Side-chain changes in a minibinder against a putative integrase domain

A phenylalanine on a target helix, with two arginines close by, is the most distinctive residue of this site. The target is a putative integrase N-terminal domain-containing protein from a Gammaproteobacteria bacterium, and the binder is a 66-residue miniprotein.

Target sequence: MRQLHFDLLRLLEDDRRGSHATRRARRFALAQAAETLHGLGYRGLRARGFKGRHVDALVAEWRRQGLSDGTVKNRLAHLRWLARRIGKPGIVRKDNASYGVGSPCGT

Starting binder: QNEKLMYEKQGFEIFKLLRKMGASKEDAKMAADIVINAAKIKYGDKKPDLDPLKSRATDIYKFFLQ

Predicted starting complex, target first:
């Protein structure tokens, strides 16, 4: 088991708020993120070492794979949870449109 | 060269392993896809060793999806 996986599992276990389905979705999204970063070459990363550049790299790769805006938005929400848990809420930008995901305008 | 077929075969082997372990079709698919998509990024058209991929998929199933 990789160190990032252990870090994420510890953080997930420490926060039991929310429904079983919500916590399961979070576990899945973070497993997905960890594996993607591993594939991109981020091999020694610890959860507290997450930075804005890692979030940017994840979103760029997910969009390159053709994932829907809805899927990327959902994964970004889970990354914001992670950012809060590690005391670094600013590593994920507040506006999804800054990642090229969903327009905030259009009424 | 058929890198698409290679990853499909490896994905199916991982899926079968997880199903044998008791994973639902949904969970087996999810864990296998996570690992295969990351392998595509890392290895491209080079054939990865299947055993490490099975191990990582097993860990995802056991610890993240259950």
């Amino acid at each position: 088991m990789r160190q990032l996986h252990f870090d994420l599992l510890r953080l997930l276990e420490d926060d039991r708020r929310g429904s079983h389905a919500t916590r399961r979705a979070r576990r899945f999204a973070l497993a997905q993120a960890a594996e993607t970063l591993h594939g991109l070459g981020y091999r020694g990363l610890r959860a507290r070492g997450f930075k804005g550049r890692h979030v940017d790299a994840l979103v760029a790769e997910w969009r390159r794979q053709g994932l829907s805006d809805g899927t990327v938005k959902n994964r970004l929400a889970h990354l914001r949870w992670l950012a809060r848990r590690i005391g670094k809420p600013g590593i994920v930008r507040k506006d999804n449109a800054s990642y090229g995901v969903g327009s905030p305008c259009g009424t | 060269q058929n890198e698409k077929l290679m990853y499909e075969k490896q994905g199916f082997e991982i899926f079968k392993l997880l199903r044998k372990m008791g994973a639902s079709k949904e969970d087996a698919k999810m864990a296998a896809d996570i690992v295969i998509n990351a392998a595509k990024i890392k290895y491209g058209d080079k054939k990865p060793d299947l055993d490490p991929l099975k191990s990582r998929a097993t860990d995802i199933y056991k610890f993240f999806l259950q």

That phenylalanine is Phe28, and the binder meets the surface around it with helices 2 and 3. All structures and binding effects here are computed predictions, not experimental results. Each mutant is compared with the parent sequence, meaning the best design so far.

1. D59Y leaves predicted affinity about the same. Asp59, on binder helix 3, rests against target Met1, whereas tyrosine reaches target His5 and Leu9. Binder Phe63 also loses Met1, so gains and losses may cancel. The parent sequence keeps Asp59.

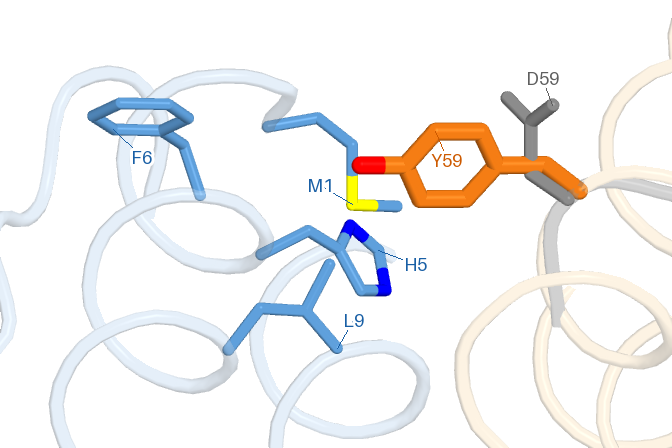
D59Y near target Met1, His5 and Leu9, with the old side chain gray, the new one orange and target residues blue. The close-ups each come from a single predicted structure, whose polar contacts are dashed; the text follows the consensus of the predictions, so the two can differ.

2. K42A is favored by the calculation. Lys42, on binder helix 2, touches target Gly39 and Arg43, placing two positive charges close together. Alanine keeps only the Gly39 contact, and relief of that repulsion probably explains the gain. Ala42 is carried forward.

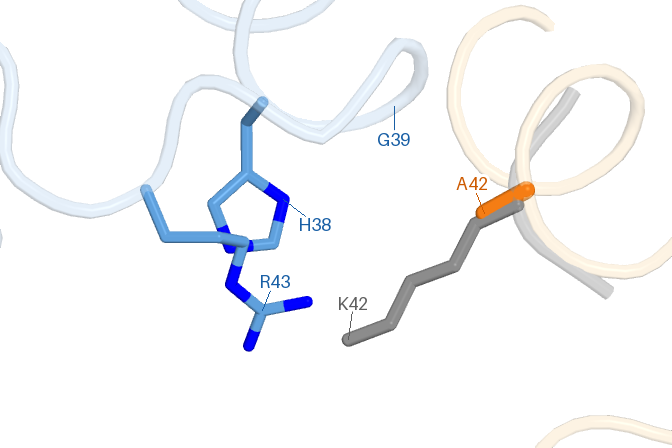
K42A beside target His38, Gly39 and Arg43.

3. With L65M, predicted affinity is lower. At the end of binder helix 3, either residue lies against target Phe28 and makes a backbone hydrogen bond to target Arg24. These unchanged contacts do not explain the loss, and Leu65 stays.

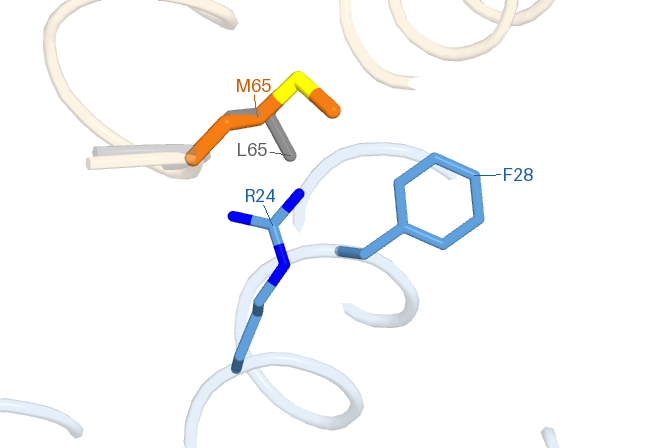
L65M with target Arg24 and Phe28.

4. The calculation disfavors V35A. Val35, on binder helix 2, only grazes target Glu35, and alanine makes no lasting contact. Elsewhere, binder Asp59 gains a salt bridge to target Arg2, while binder Phe63 and Phe64 lose target Met1 and Leu9, respectively. Valine's bulk may help position the binder's own helices.

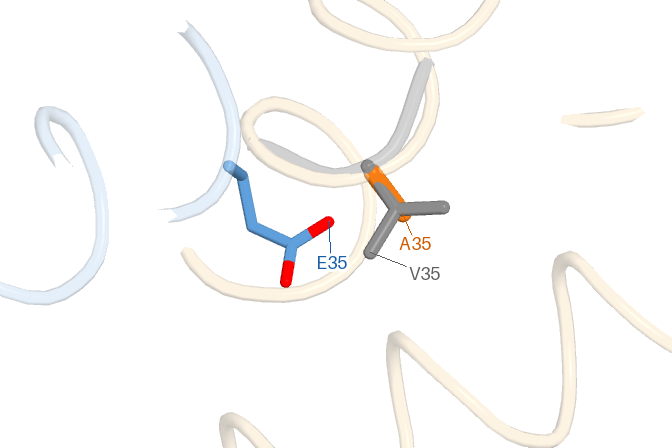
V35A near target Glu35.

5. M30V gives a much lower predicted affinity. Met30, on binder helix 2, lies against target Phe28, as does valine. A short, branched side chain probably covers the ring less well than flexible methionine, and valine is also a poorer helix former.

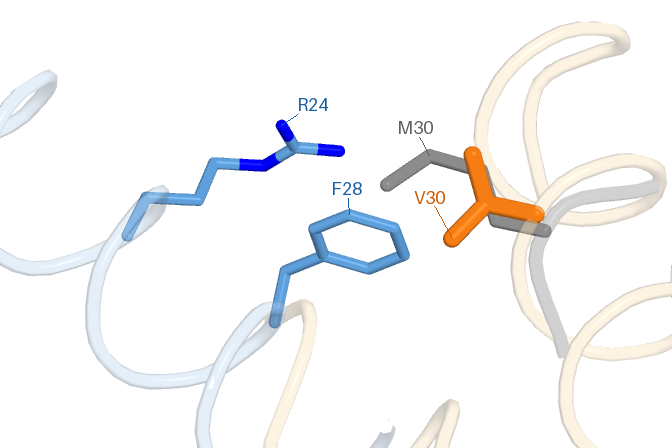
M30V with target Arg24 and Phe28.

6. Predicted affinity is higher with R56D. Arg56, on binder helix 3, forms a salt bridge with target Glu35 but sits near positively charged target Arg2. Aspartate reverses this, pairing with Arg2 while lying near the like charge of Glu35. Compatibility with Arg2 appears to matter more. Asp56 joins Ala42 in the parent sequence.

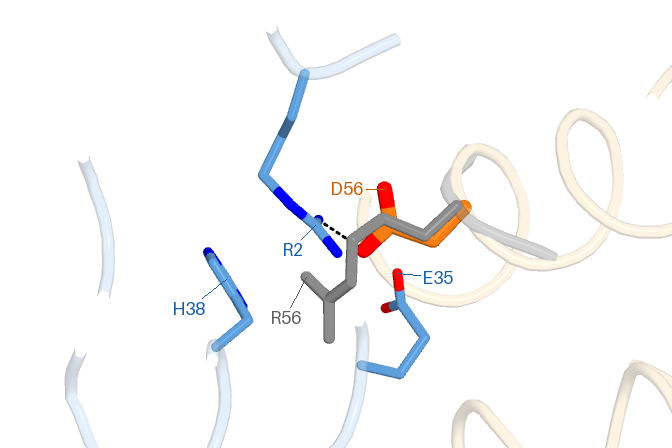
R56D among target Arg2, Glu35 and His38.

7. I41S is strongly disfavored by the calculation. Ile41, on binder helix 2, nestles among target Thr36, Gly39, Leu40 and Glu61. Serine retains Leu40 and Glu61 and hydrogen-bonds to target Glu61 and Gln65. Backbone hydrogen bonds to the target appear at binder Ile34 and Asn37 but vanish at Leu65 and Gln66. The new polar contacts apparently cannot replace isoleucine's nonpolar fit.

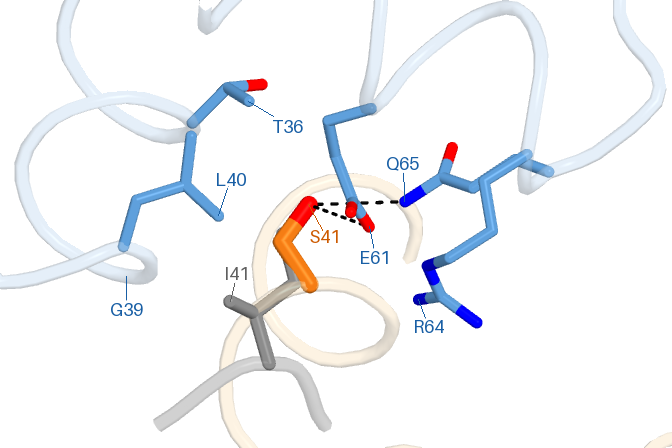
I41S with target Thr36, Gly39, Leu40, Glu61 and Gln65.

8. For M30S, predicted affinity is far lower. Serine still touches target Phe28, but offers much less nonpolar surface than methionine, and binder Phe64 loses target Leu12. As with valine, merely reaching the ring seems insufficient.

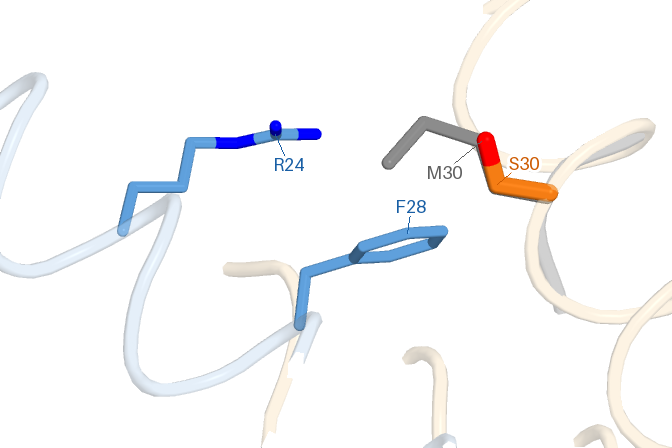
M30S beside target Arg24 and Phe28.

9. V35L makes little difference to predicted affinity. Binder Val35 has no persistent target contact in the current parent sequence, and leucine just brushes target Glu35. Binder Ile60 shifts from that glutamate to target Ala31. Taken with the alanine result, this suggests that valine already supplies enough bulk. Val35 remains.

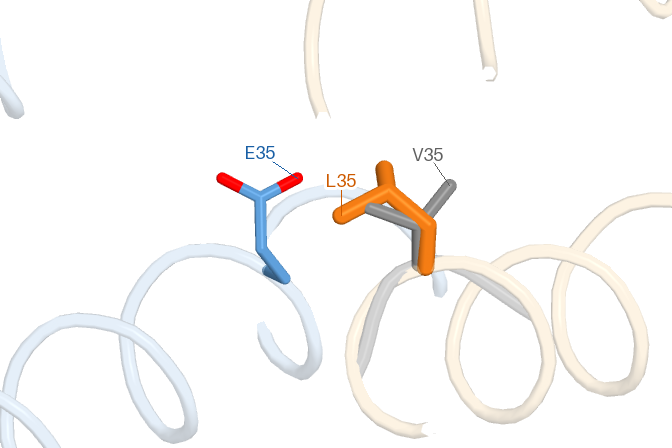
V35L near target Glu35.

10. The calculation strongly disfavors F64M. Phe64, on binder helix 3, sits among target His5, Leu9, Leu12, Arg27 and Ala31. Methionine keeps the backbone hydrogen bond to Arg27 but lies against target Phe28 instead. Binder Phe63 trades target Met1 for Leu8, Leu12 and Arg27, and binder Leu65 loses its contacts. This rearrangement seems a poor replacement for the original ring in its pocket.

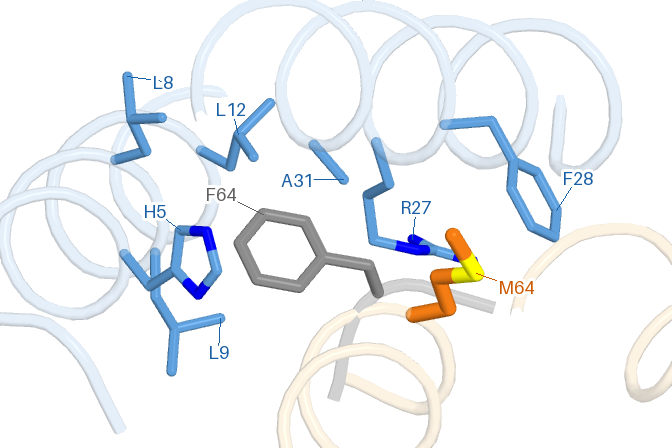
F64M with target His5, Leu9, Leu12, Arg27, Phe28 and Ala31.

11. A38F lowers predicted affinity. Ala38, on binder helix 2, touches target Glu35, and phenylalanine adds target His38 and Gly39. Binder Asn37 gains hydrogen bonds, but binder Ala42 loses Gly39 and binder Phe64 loses target Leu12. The larger ring may win local contacts by nudging the binder out of its better fit.

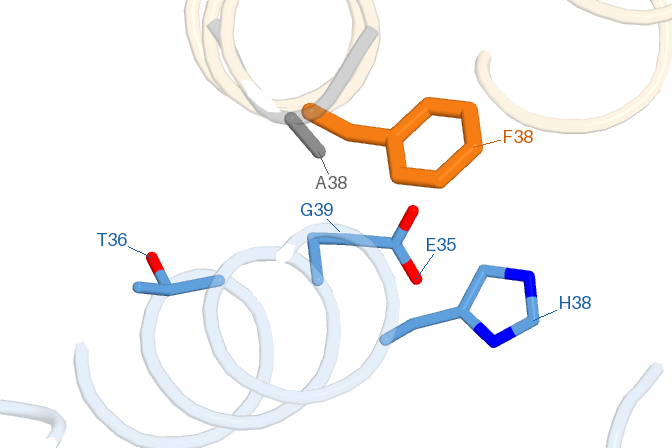
A38F beside target Glu35, His38 and Gly39.

12. Predicted affinity falls sharply with I60Y. Ile60, on binder helix 3, rests against target Glu35. The mutant cannot be placed reliably on the target, so its contacts are unknown. Tyrosine may simply be too large for the space.

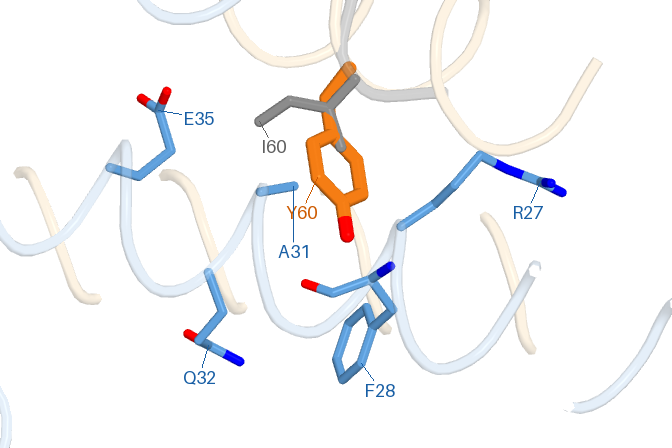
I60Y laid onto the parent's pose, with target Phe28, Ala31, Gln32 and Glu35.

13. D56S is roughly neutral in the calculation. Serine replaces aspartate's salt bridge to target Arg2 with a hydrogen bond and removes the like charge near target Glu35. The earlier gain here may therefore owe more to removing arginine than to adding a negative charge. Asp56 is retained.

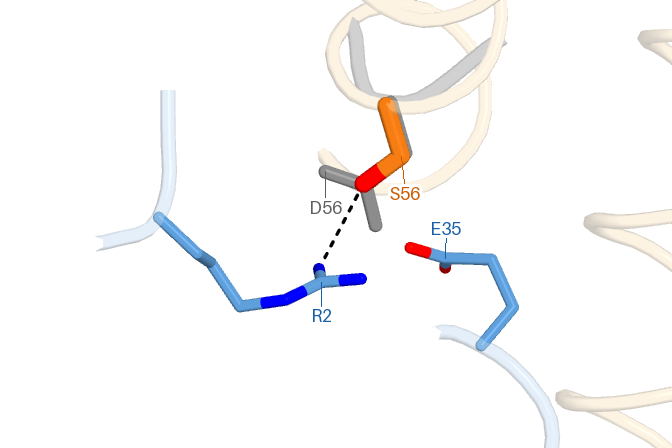
D56S with target Arg2 and Glu35.

14. I41H is heavily disfavored by the calculation. No trustworthy binding arrangement emerges to compare with isoleucine's contacts at target Thr36, Gly39, Leu40 and Glu61. Histidine is flat and polar, and together with serine it suggests a preference for an aliphatic side chain here.

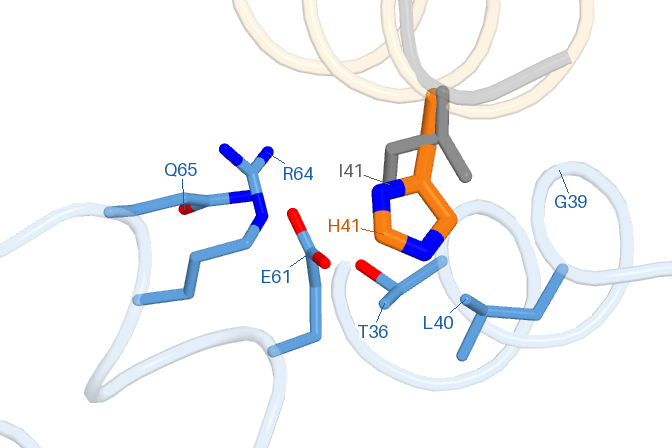
I41H laid onto the parent's pose, with target Thr36, Gly39, Leu40 and Glu61.

15. With M30R, predicted affinity is much lower. Arginine keeps methionine's contact with target Phe28 but brings a positive charge near target Arg24, and binder Phe64 loses target Leu12. Repulsion probably adds to the cost of giving up a long nonpolar side chain.

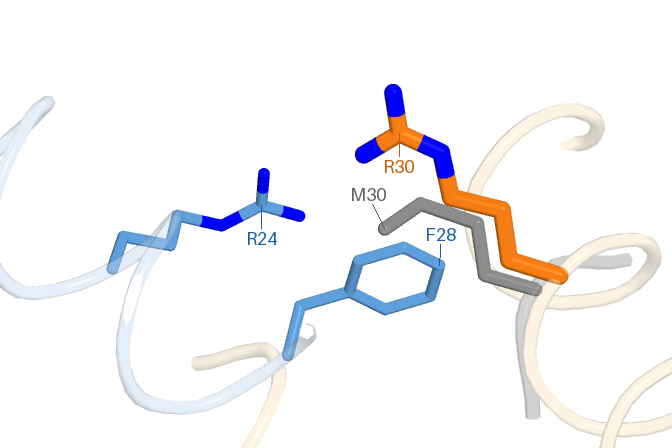
M30R near target Arg24 and Phe28.

16. F64H sharply lowers predicted affinity. Phenylalanine fills the pocket lined by target Leu9, Leu12 and Ala31, whereas the histidine mutant's placement is too uncertain to assign contacts. A smaller, more polar ring probably suits that lining poorly.

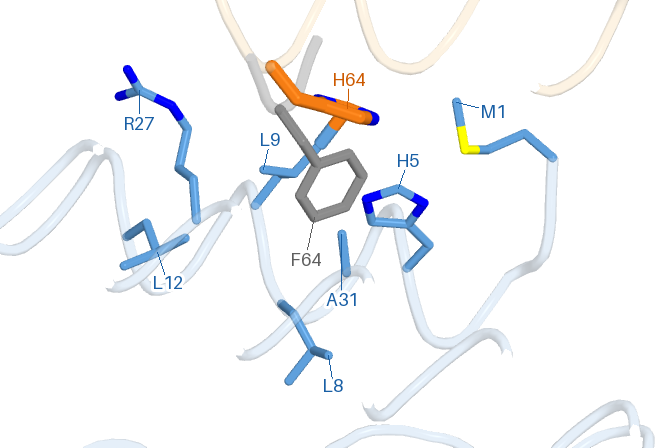
F64H laid onto the parent's pose, with target His5, Leu9, Leu12, Arg27 and Ala31.

The best design carries K42A and R56D. Its predicted affinity is far higher than that of the starting binder, and its interface is modelled with confidence.

Final binder: QNEKLMYEKQGFEIFKLLRKMGASKEDAKMAADIVINAAKIAYGDKKPDLDPLKSDATDIYKFFLQ

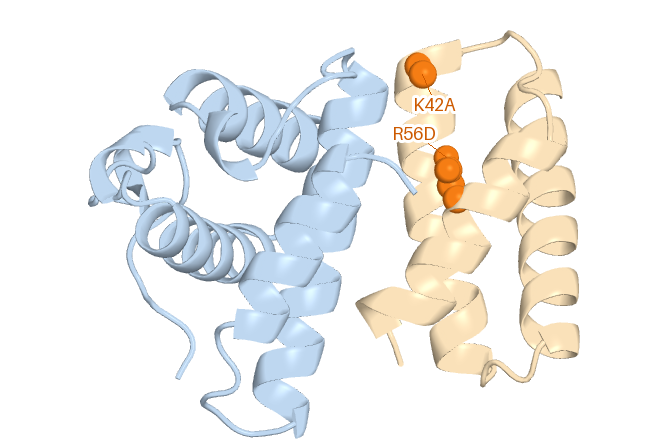
The final complex, with the target pale blue, the binder pale orange, and the K42A and R56D side chains as orange spheres.

Against this target, the predictions favor well-fitted nonpolar anchors on the binder: a phenyl ring at position 64 in the pocket by target Leu9 and Leu12, a long, uncharged methionine at 30 against target Phe28, and an aliphatic isoleucine at 41 beside target Leu40. Around these, they prefer small Ala38, aliphatic Ile60 and Leu65, and at least valine's bulk at binder position 35.

The predicted gains come from removing positive charges near target arginines, with alanine at binder position 42 near Arg43, and aspartate or serine at 56 facing Arg2. The calculations argue against polar or shortened anchors, large rings at binder positions 38 and 60, and positive side chains beside target Arg2, Arg24 or Arg43.